Student: How does a small protein grip a surface where lysines and arginines mingle with aromatic and oily side chains? The target is excinuclease ABC subunit C from Rhodohalobacter, possibly just one domain, and all mutations are in a 64-residue minibinder.

Target: MKYYLYILQSKVKETYYVGMSNDPDRRLHFHNTDNRKAHTSRYRPWKIAYSHPLESKKEAIAAESKVKSWKSKKMIRLLIEDVINIEDYL

Starting binder: MSEETKEILKKIIEKYKKYTKKGDLQKFFNSAINLMIDLNDDDYYELKDITDELIYDYKEKQKQ

Structure prediction before any mutation:
């Protein structure tokens, strides 16, 4: 089973959601349609801006943790634009 | 939500309180992941969403 580091980008504000999943499209649909009032519902609609396959759940979790540790929209933009490769930071 | 998953959620909330007192969101995130990593995928994603919401709420509180 493949797991992905994925990044959602809001279409209404420059904000990102970083996650990992075996099915990023299913998670996108959830964040655009869930009826809970989470912070992700405030910035709908979302789109997948980045998706990178990884070999294991553990590796995808590590990738998510690394990206979150940057606390940097600039670094996220560099990932989205394929200027940097997440695997170089794992 | 299963009883096992509810017990793990209680532990995640305890870790949140512990690590936000220290200001260490990264340790909170890693601790929460270790608690839920072996759950089936649906329960994992449910707790992961709650964990991400807790992190978001902490960050918003810091901006005030």
């Amino acid at each position: 089973m493949k797991y992905y580091l994925y990044i959602l980008q809001s279409k209404v504000k420059e904000t990102y959601y970083v996650g990992m999943s075996n099915d990023p499209d299913r998670r996108l649909h959830f964040h655009n349609t869930d009826n809970r009032k989470a912070h992700t519902s405030r910035y709908r609609p979302w789109k997948i801006a980045y998706s990178h396959p990884l070999e294991s759940k553990k590796e995808a979790i590590a990738a998510e943790s690394k990206v979150k540790s940057w606390k940097s929209k600039k670094m996220i933009r560099l990932l989205i634009e394929d200027v940097i490769n997440i695997e170089d930071y794992l | 939500m299963s009883e096992e998953t509810k017990e793990i959620l209680k532990k995640i909330i305890e870790k949140y309180k512990k690590y936000t007192k220290k200001g260490d969101l990264q340790k909170f995130f890693n601790s929460a992941i270790n608690l839920m990593i072996d759950l089936n995928d649906d329960d994992y994603y449910e707790l992961k969403d709650i964990t991400d919401e807790l992190i978001y709420d902490y960050k918003e509180k810091q901006k005030q």

Tutor: It has to cover the oily parts without stranding charges away from water or partners. Every structure and binding effect we discuss is computed, not measured. The starting binder has no reliably predicted bound position.

Student: Then Asn30, in the binder's second helix, has no known partner. Tell me if N30K compromises binding.

Tutor: No, predicted binding is about the same. Lys30 finds no lasting contact, and the starting binder remains the parent sequence, the best so far, on which each variant builds.

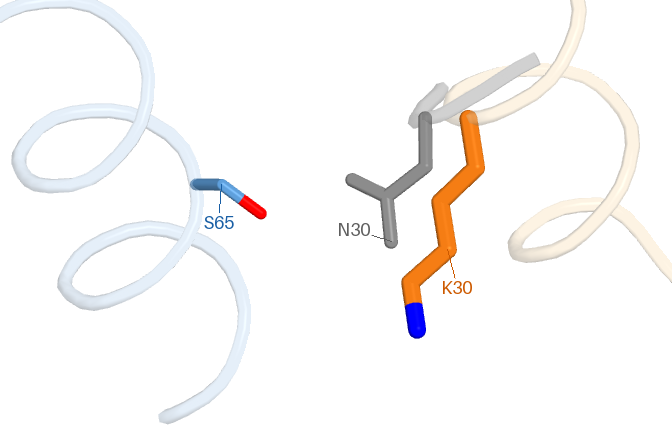
N30K near target Ser65, with the old side chain gray, the new one orange and the target blue. These views use one predicted model apiece and draw its polar contacts as dashes; a bond that most other predictions lack is treated as absent in the text.

Student: T5L+K59E changes the first and third helices, again with no earlier contacts to go on. Does the binder attach better?

Tutor: Yes, it is predicted to, and this becomes the parent sequence. Glu59 forms a salt bridge with target Lys71, while Leu5 has no consistent target partner. The charge reversal may help, but neither mutation is tested alone.

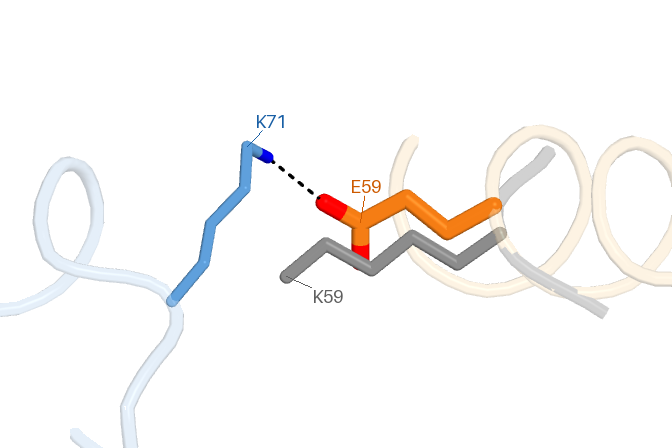
K59E beside target Lys71.

Student: In the third helix, Asp41 hydrogen-bonds to target Tyr3 and Asn22 and pairs with Lys57. Binder Glu53 rests against target Ala38 and His39, hydrogen-bonding to the latter. Describe the predicted effect of D41N+E53Q.

Tutor: None. Asn41 only grazes its former partners, Gln53 preserves the glutamate's contacts, and binder Asn30 gains a hydrogen bond to target Ser65. Neither charge seems essential, but the parent sequence stays.

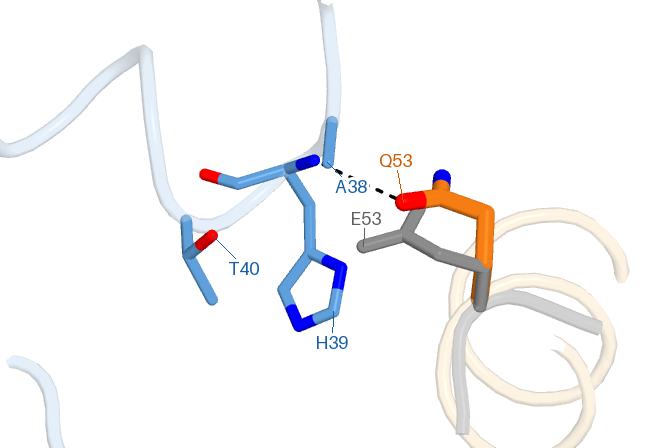
E53Q with target Ala38, His39 and Thr40.

Student: Hypothetically, would E59R, giving up the salt bridge to target Lys71, make binding worse or better?

Tutor: Neither, in the prediction. Arg59 puts like charges together, and hydrogen bonds to target Lys57 and Asn22 disappear while one to Ser65 appears. That tolerance cautions against crediting the earlier gain to the bridge alone.

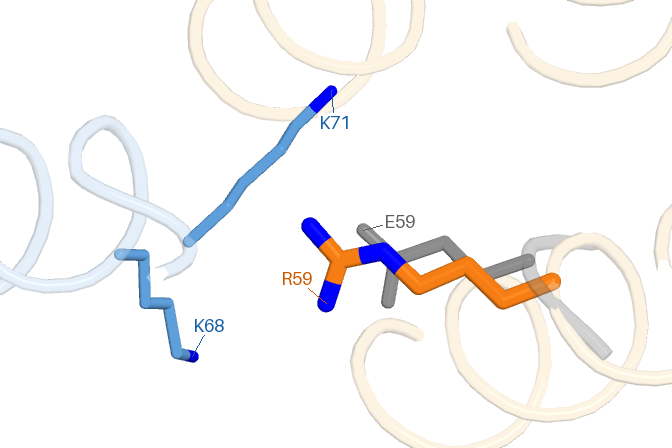
E59R near target Lys68 and Lys71.

Student: Leu39, in a binder loop, just brushes target Lys57. Does L39W make a better or a worse binder?

Tutor: Neither; modelled binding stays comparable. Trp39 also only brushes that lysine, and gains elsewhere come with losses, so the extra bulk appears to add little.

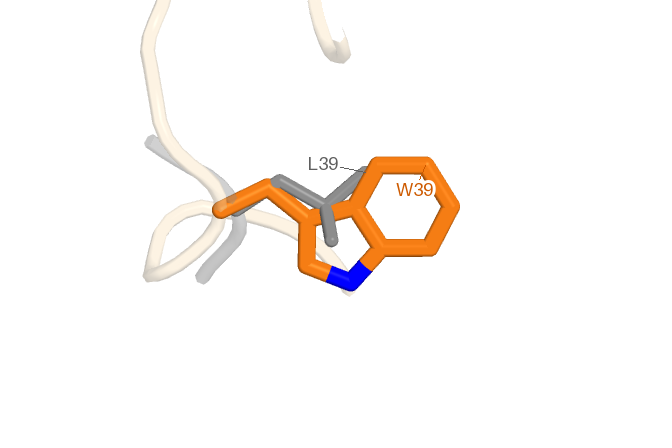
L39W, with no target residue close enough to draw.

Student: Gln26 hydrogen-bonds to target Ser65, and Glu59 still pairs with target Lys71. Would swapping the parent sequence for Q26E+E59M improve our hit?

Tutor: No, the predicted change is lateral. Glu26 skims target Ser69 and Met59 has no stable partner, while binder Tyr45 shifts its hydrogen bonding from target Asn22 to the Met20 backbone. Both original contacts look dispensable.

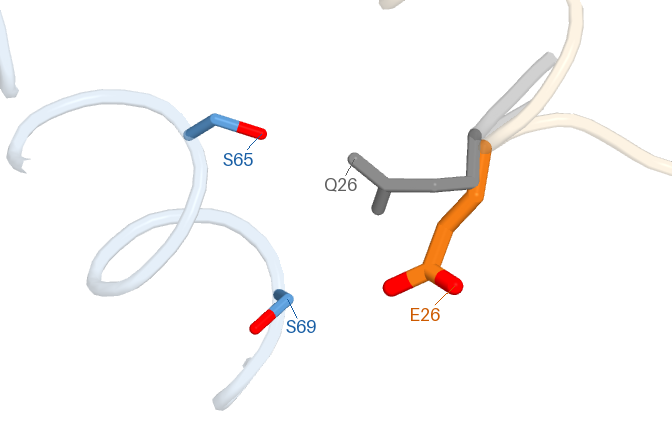
Q26E with target Ser65 and Ser69.

Student: Tyr44, in the third helix, lies against target Met20 and Lys57. Does Y44R compromise binding?

Tutor: Yes, predicted binding is compromised, and the binder can no longer be placed reliably. The ring probably suits the methionine and the lysine's hydrocarbon stem, whereas arginine brings positive charge toward an already positive spot.

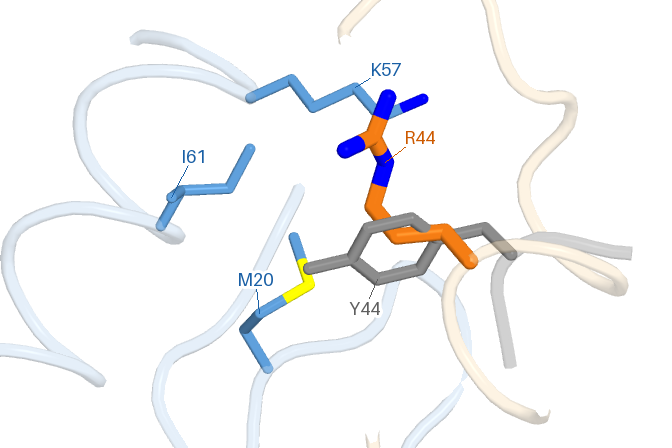
Y44R with target Met20, Lys57 and Ile61.

Student: Glu3, in the first helix, has no regular target contact. After E3K, does the binder attach better?

Tutor: No, it is expected to attach about as before. Lys3 makes no steady contact either, which likely explains why the charge reversal matters so little.

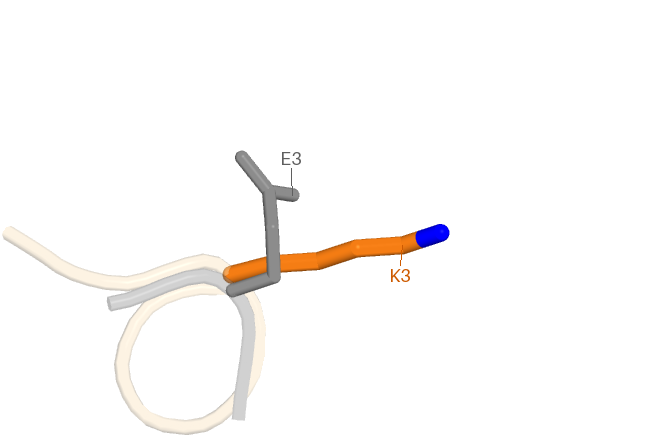
E3K, with no target residue within drawing range.

Student: Tyr45 nestles against target Met20, Ser21 and Arg27 and hydrogen-bonds to Asn22. What is predicted for Y45G?

Tutor: Decline. No dependable bound arrangement emerges. Glycine removes the whole packing surface and tends to loosen helices, and either effect could be responsible.

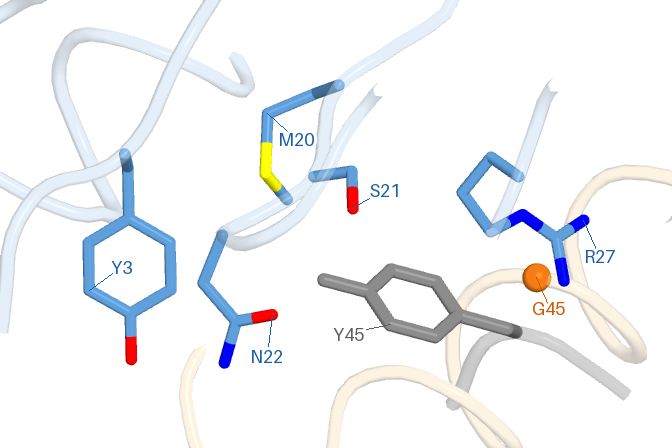
Y45G with target Tyr3, Met20, Ser21, Asn22 and Arg27.

Student: Would D41E, lengthening the acid that meets target Tyr3, Asn22 and Lys57, make binding worse or better?

Tutor: Neither, as modelled. Glu41 keeps the hydrogen bond to target Tyr3 and the bridge to Lys57, although both it and binder Tyr45 lose their bonds to target Asn22. There seems to be room for a longer acid, but no reward.

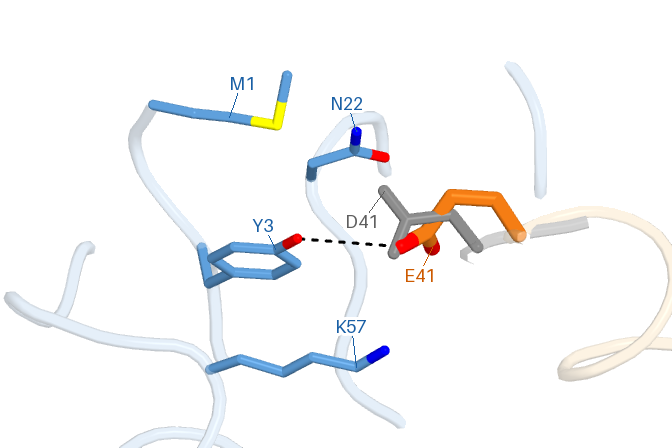
D41E with target Met1, Tyr3, Asn22 and Lys57.

Student: Q26W+Y45L replaces both the glutamine bonded to target Ser65 and the tyrosine lying across target Met20, Ser21 and Arg27. Is that a better or a worse binder?

Tutor: Neither; it is predicted to stay comparable. Trp26 merely grazes target Ser65, Leu45 still leans on target Arg27, and binder Asp41 gains packing against target Tyr3. Set beside glycine, this suggests that position 45 needs bulk or helix support more than a hydroxyl, though the second mutation clouds the comparison.

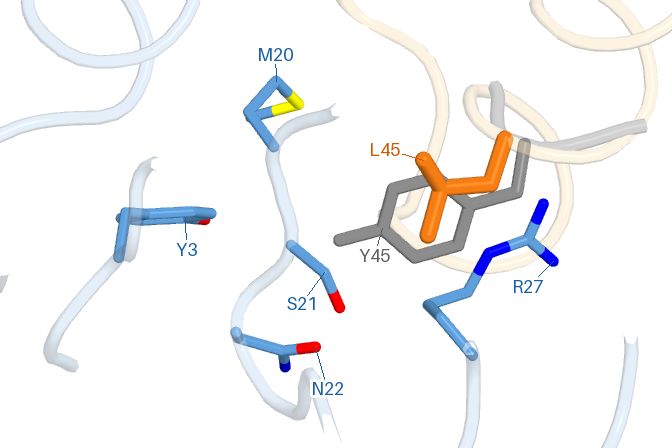
Y45L with target Tyr3, Met20, Ser21, Asn22 and Arg27.

Student: Asp49 forms salt bridges with target Arg27 and Arg36. Would moving to D49E improve our hit?

Tutor: No, it is a predicted setback, leaving the binder's placement uncertain. The charge is unchanged, so geometry is the likely cause: an extra methylene may push the carboxylate out of line with the arginines.

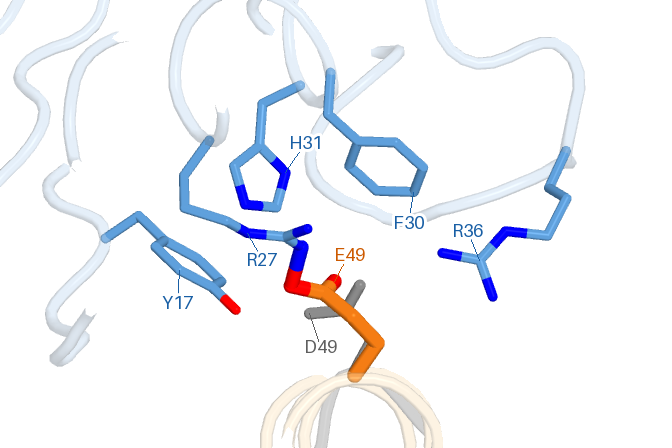
D49E with target Tyr17, Arg27, Phe30, His31 and Arg36.

Student: Ile37, in the second helix, sits against target Ile61, and its backbone hydrogen-bonds to target Lys57. Tell me if I37K compromises binding.

Tutor: It doesn't; it greatly strengthens predicted binding and joins the parent sequence. Lys37 itself hardly touches those residues. Elsewhere, binder Tyr44 and Lys48 gain hydrogen bonds to target Glu64 and Tyr17 respectively, and binder Asp41 settles against target Tyr3. A close approach of like charges, binder Asp52 and target Glu64, disappears, as do hydrogen bonds to target Ser65 and Asn22. The benefit may come from a better-seated third helix, since the lysine's own contacts don't explain it.

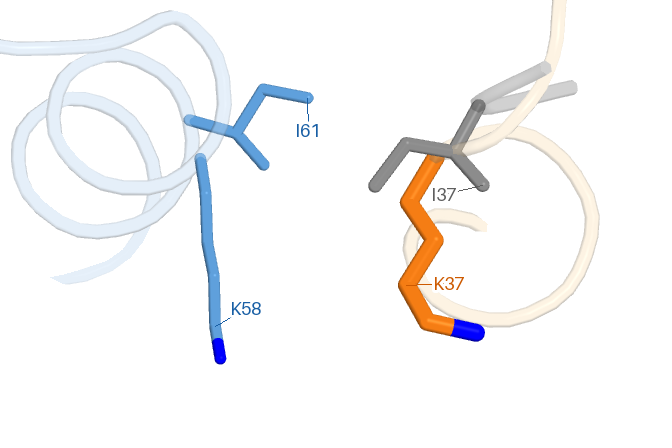
I37K near target Lys58 and Ile61.

Student: Binder Ile33 also rests on target Ile61. After I33L, does the binder attach better?

Tutor: No, less well, by the prediction. Leu33 contacts target Ile61 and Ser65, and hydrogen bonds form to that serine, but binder Tyr45 loses its packing against target Met20. Different branching may nudge the binder off a more useful contact.

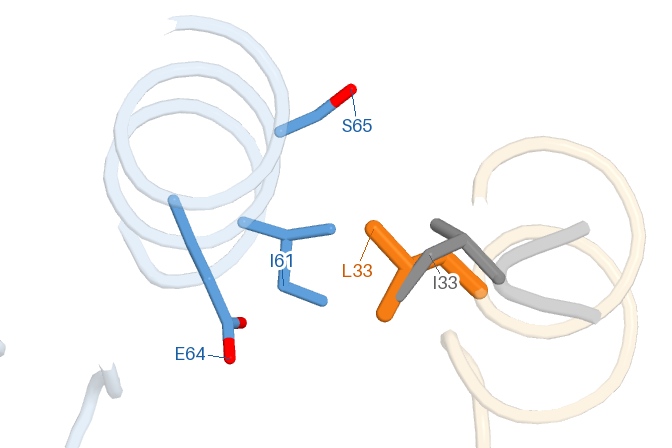
I33L with target Ile61, Glu64 and Ser65.

Student: Asp42 makes a salt bridge with target Arg26. What is the consequence of D42V?

Tutor: Decline, and the predicted drop is large, with no convincing bound structure. Valine cannot pair with arginine, so the lost bridge is a plausible cause, perhaps compounded by valine's poorer fit in helices.

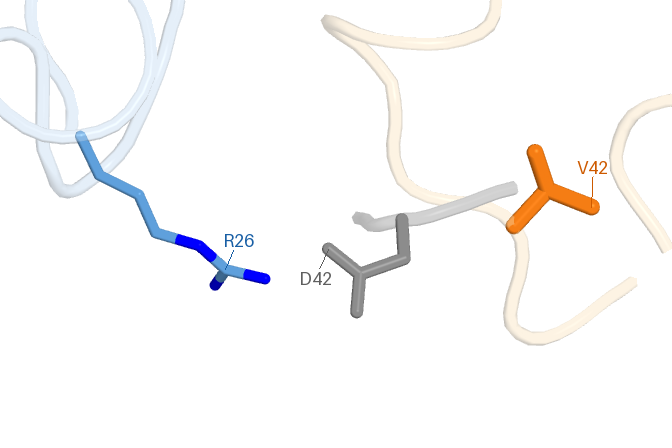
D42V, laid onto the parent sequence's pose, near target Arg26.

Student: Tyr44 now lies against target Met20 and Ile61 and hydrogen-bonds to Glu64. Would Y44E make binding worse or better?

Tutor: Far worse in the prediction, with no well-defined placement. Glutamate would put an acid near target Glu64 and cover the oily residues poorly. Since arginine also loses ground, the missing ring is the likelier common cause.

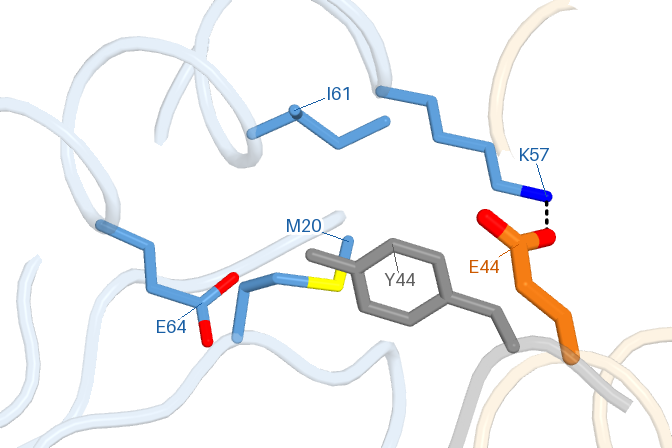
Y44E with target Met20, Lys57, Ile61 and Glu64.

Student: Lys48 hydrogen-bonds to target Tyr17 and the Val18 backbone, lies along target Glu64 and Lys68, and forms a salt bridge with that glutamate. Does K48S make a better or a worse binder?

Tutor: A better binder, as predicted, and the mutation is kept. Ser48 only skims target Glu64 and Lys68, while binder Asp49 and Asp52 hydrogen-bond to target Tyr17, and Asp52 pairs with target Lys68. Removing a long cation beside that lysine may relieve enough crowding or repulsion to outweigh the lost bonds.

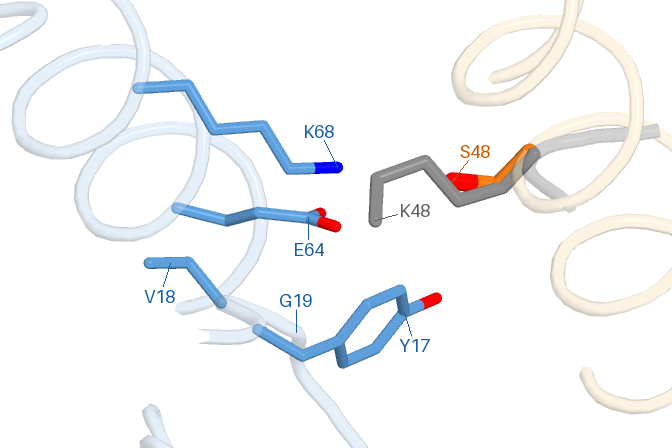
K48S with target Tyr17, Val18, Gly19, Glu64 and Lys68.

Student: Which design comes out best overall?

Tutor: The one carrying T5L+I37K+K48S+K59E. It has a confidently modelled interface and is predicted to bind far better than the start.

Final binder: MSEELKEILKKIIEKYKKYTKKGDLQKFFNSAINLMKDLNDDDYYELSDITDELIYDYEEKQKQ

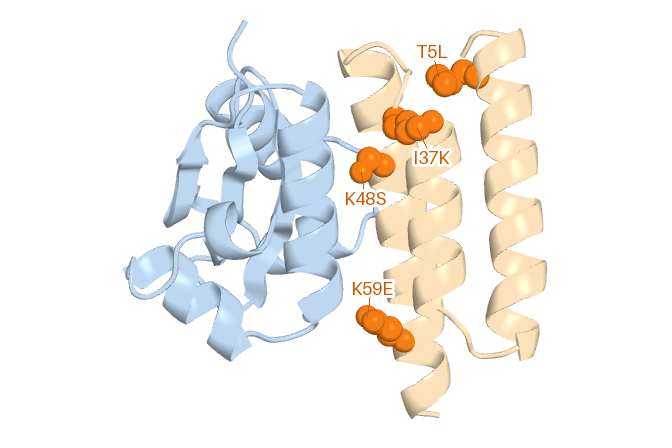
The final complex, with the target pale blue, the binder pale orange and side chains that differ from the start as orange spheres.

Student: So what does this target want from a binder?

Tutor: The predictions favor an acidic third helix with a bulky, aromatic patch. Keep Asp42 facing target Arg26, and the short Asp49 paired with target Arg27 and Arg36. Keep Tyr44 over target Met20 and Ile61, and a substantial side chain at binder position 45, tyrosine or possibly leucine. On the second helix, Ile33 is preferred to leucine against target Ile61.

They also favor lysine over isoleucine at binder position 37 and serine over lysine at 48, although both make less direct contact. Binder positions 3, 26, 39, 41, 53 and 59 tolerate the changes tried. Phe29, Asp52 and Tyr56 contact the target too, but their importance is untested. By these predictions, avoid charge at binder position 44, glycine at 45, valine at 42 and a longer acid at 49.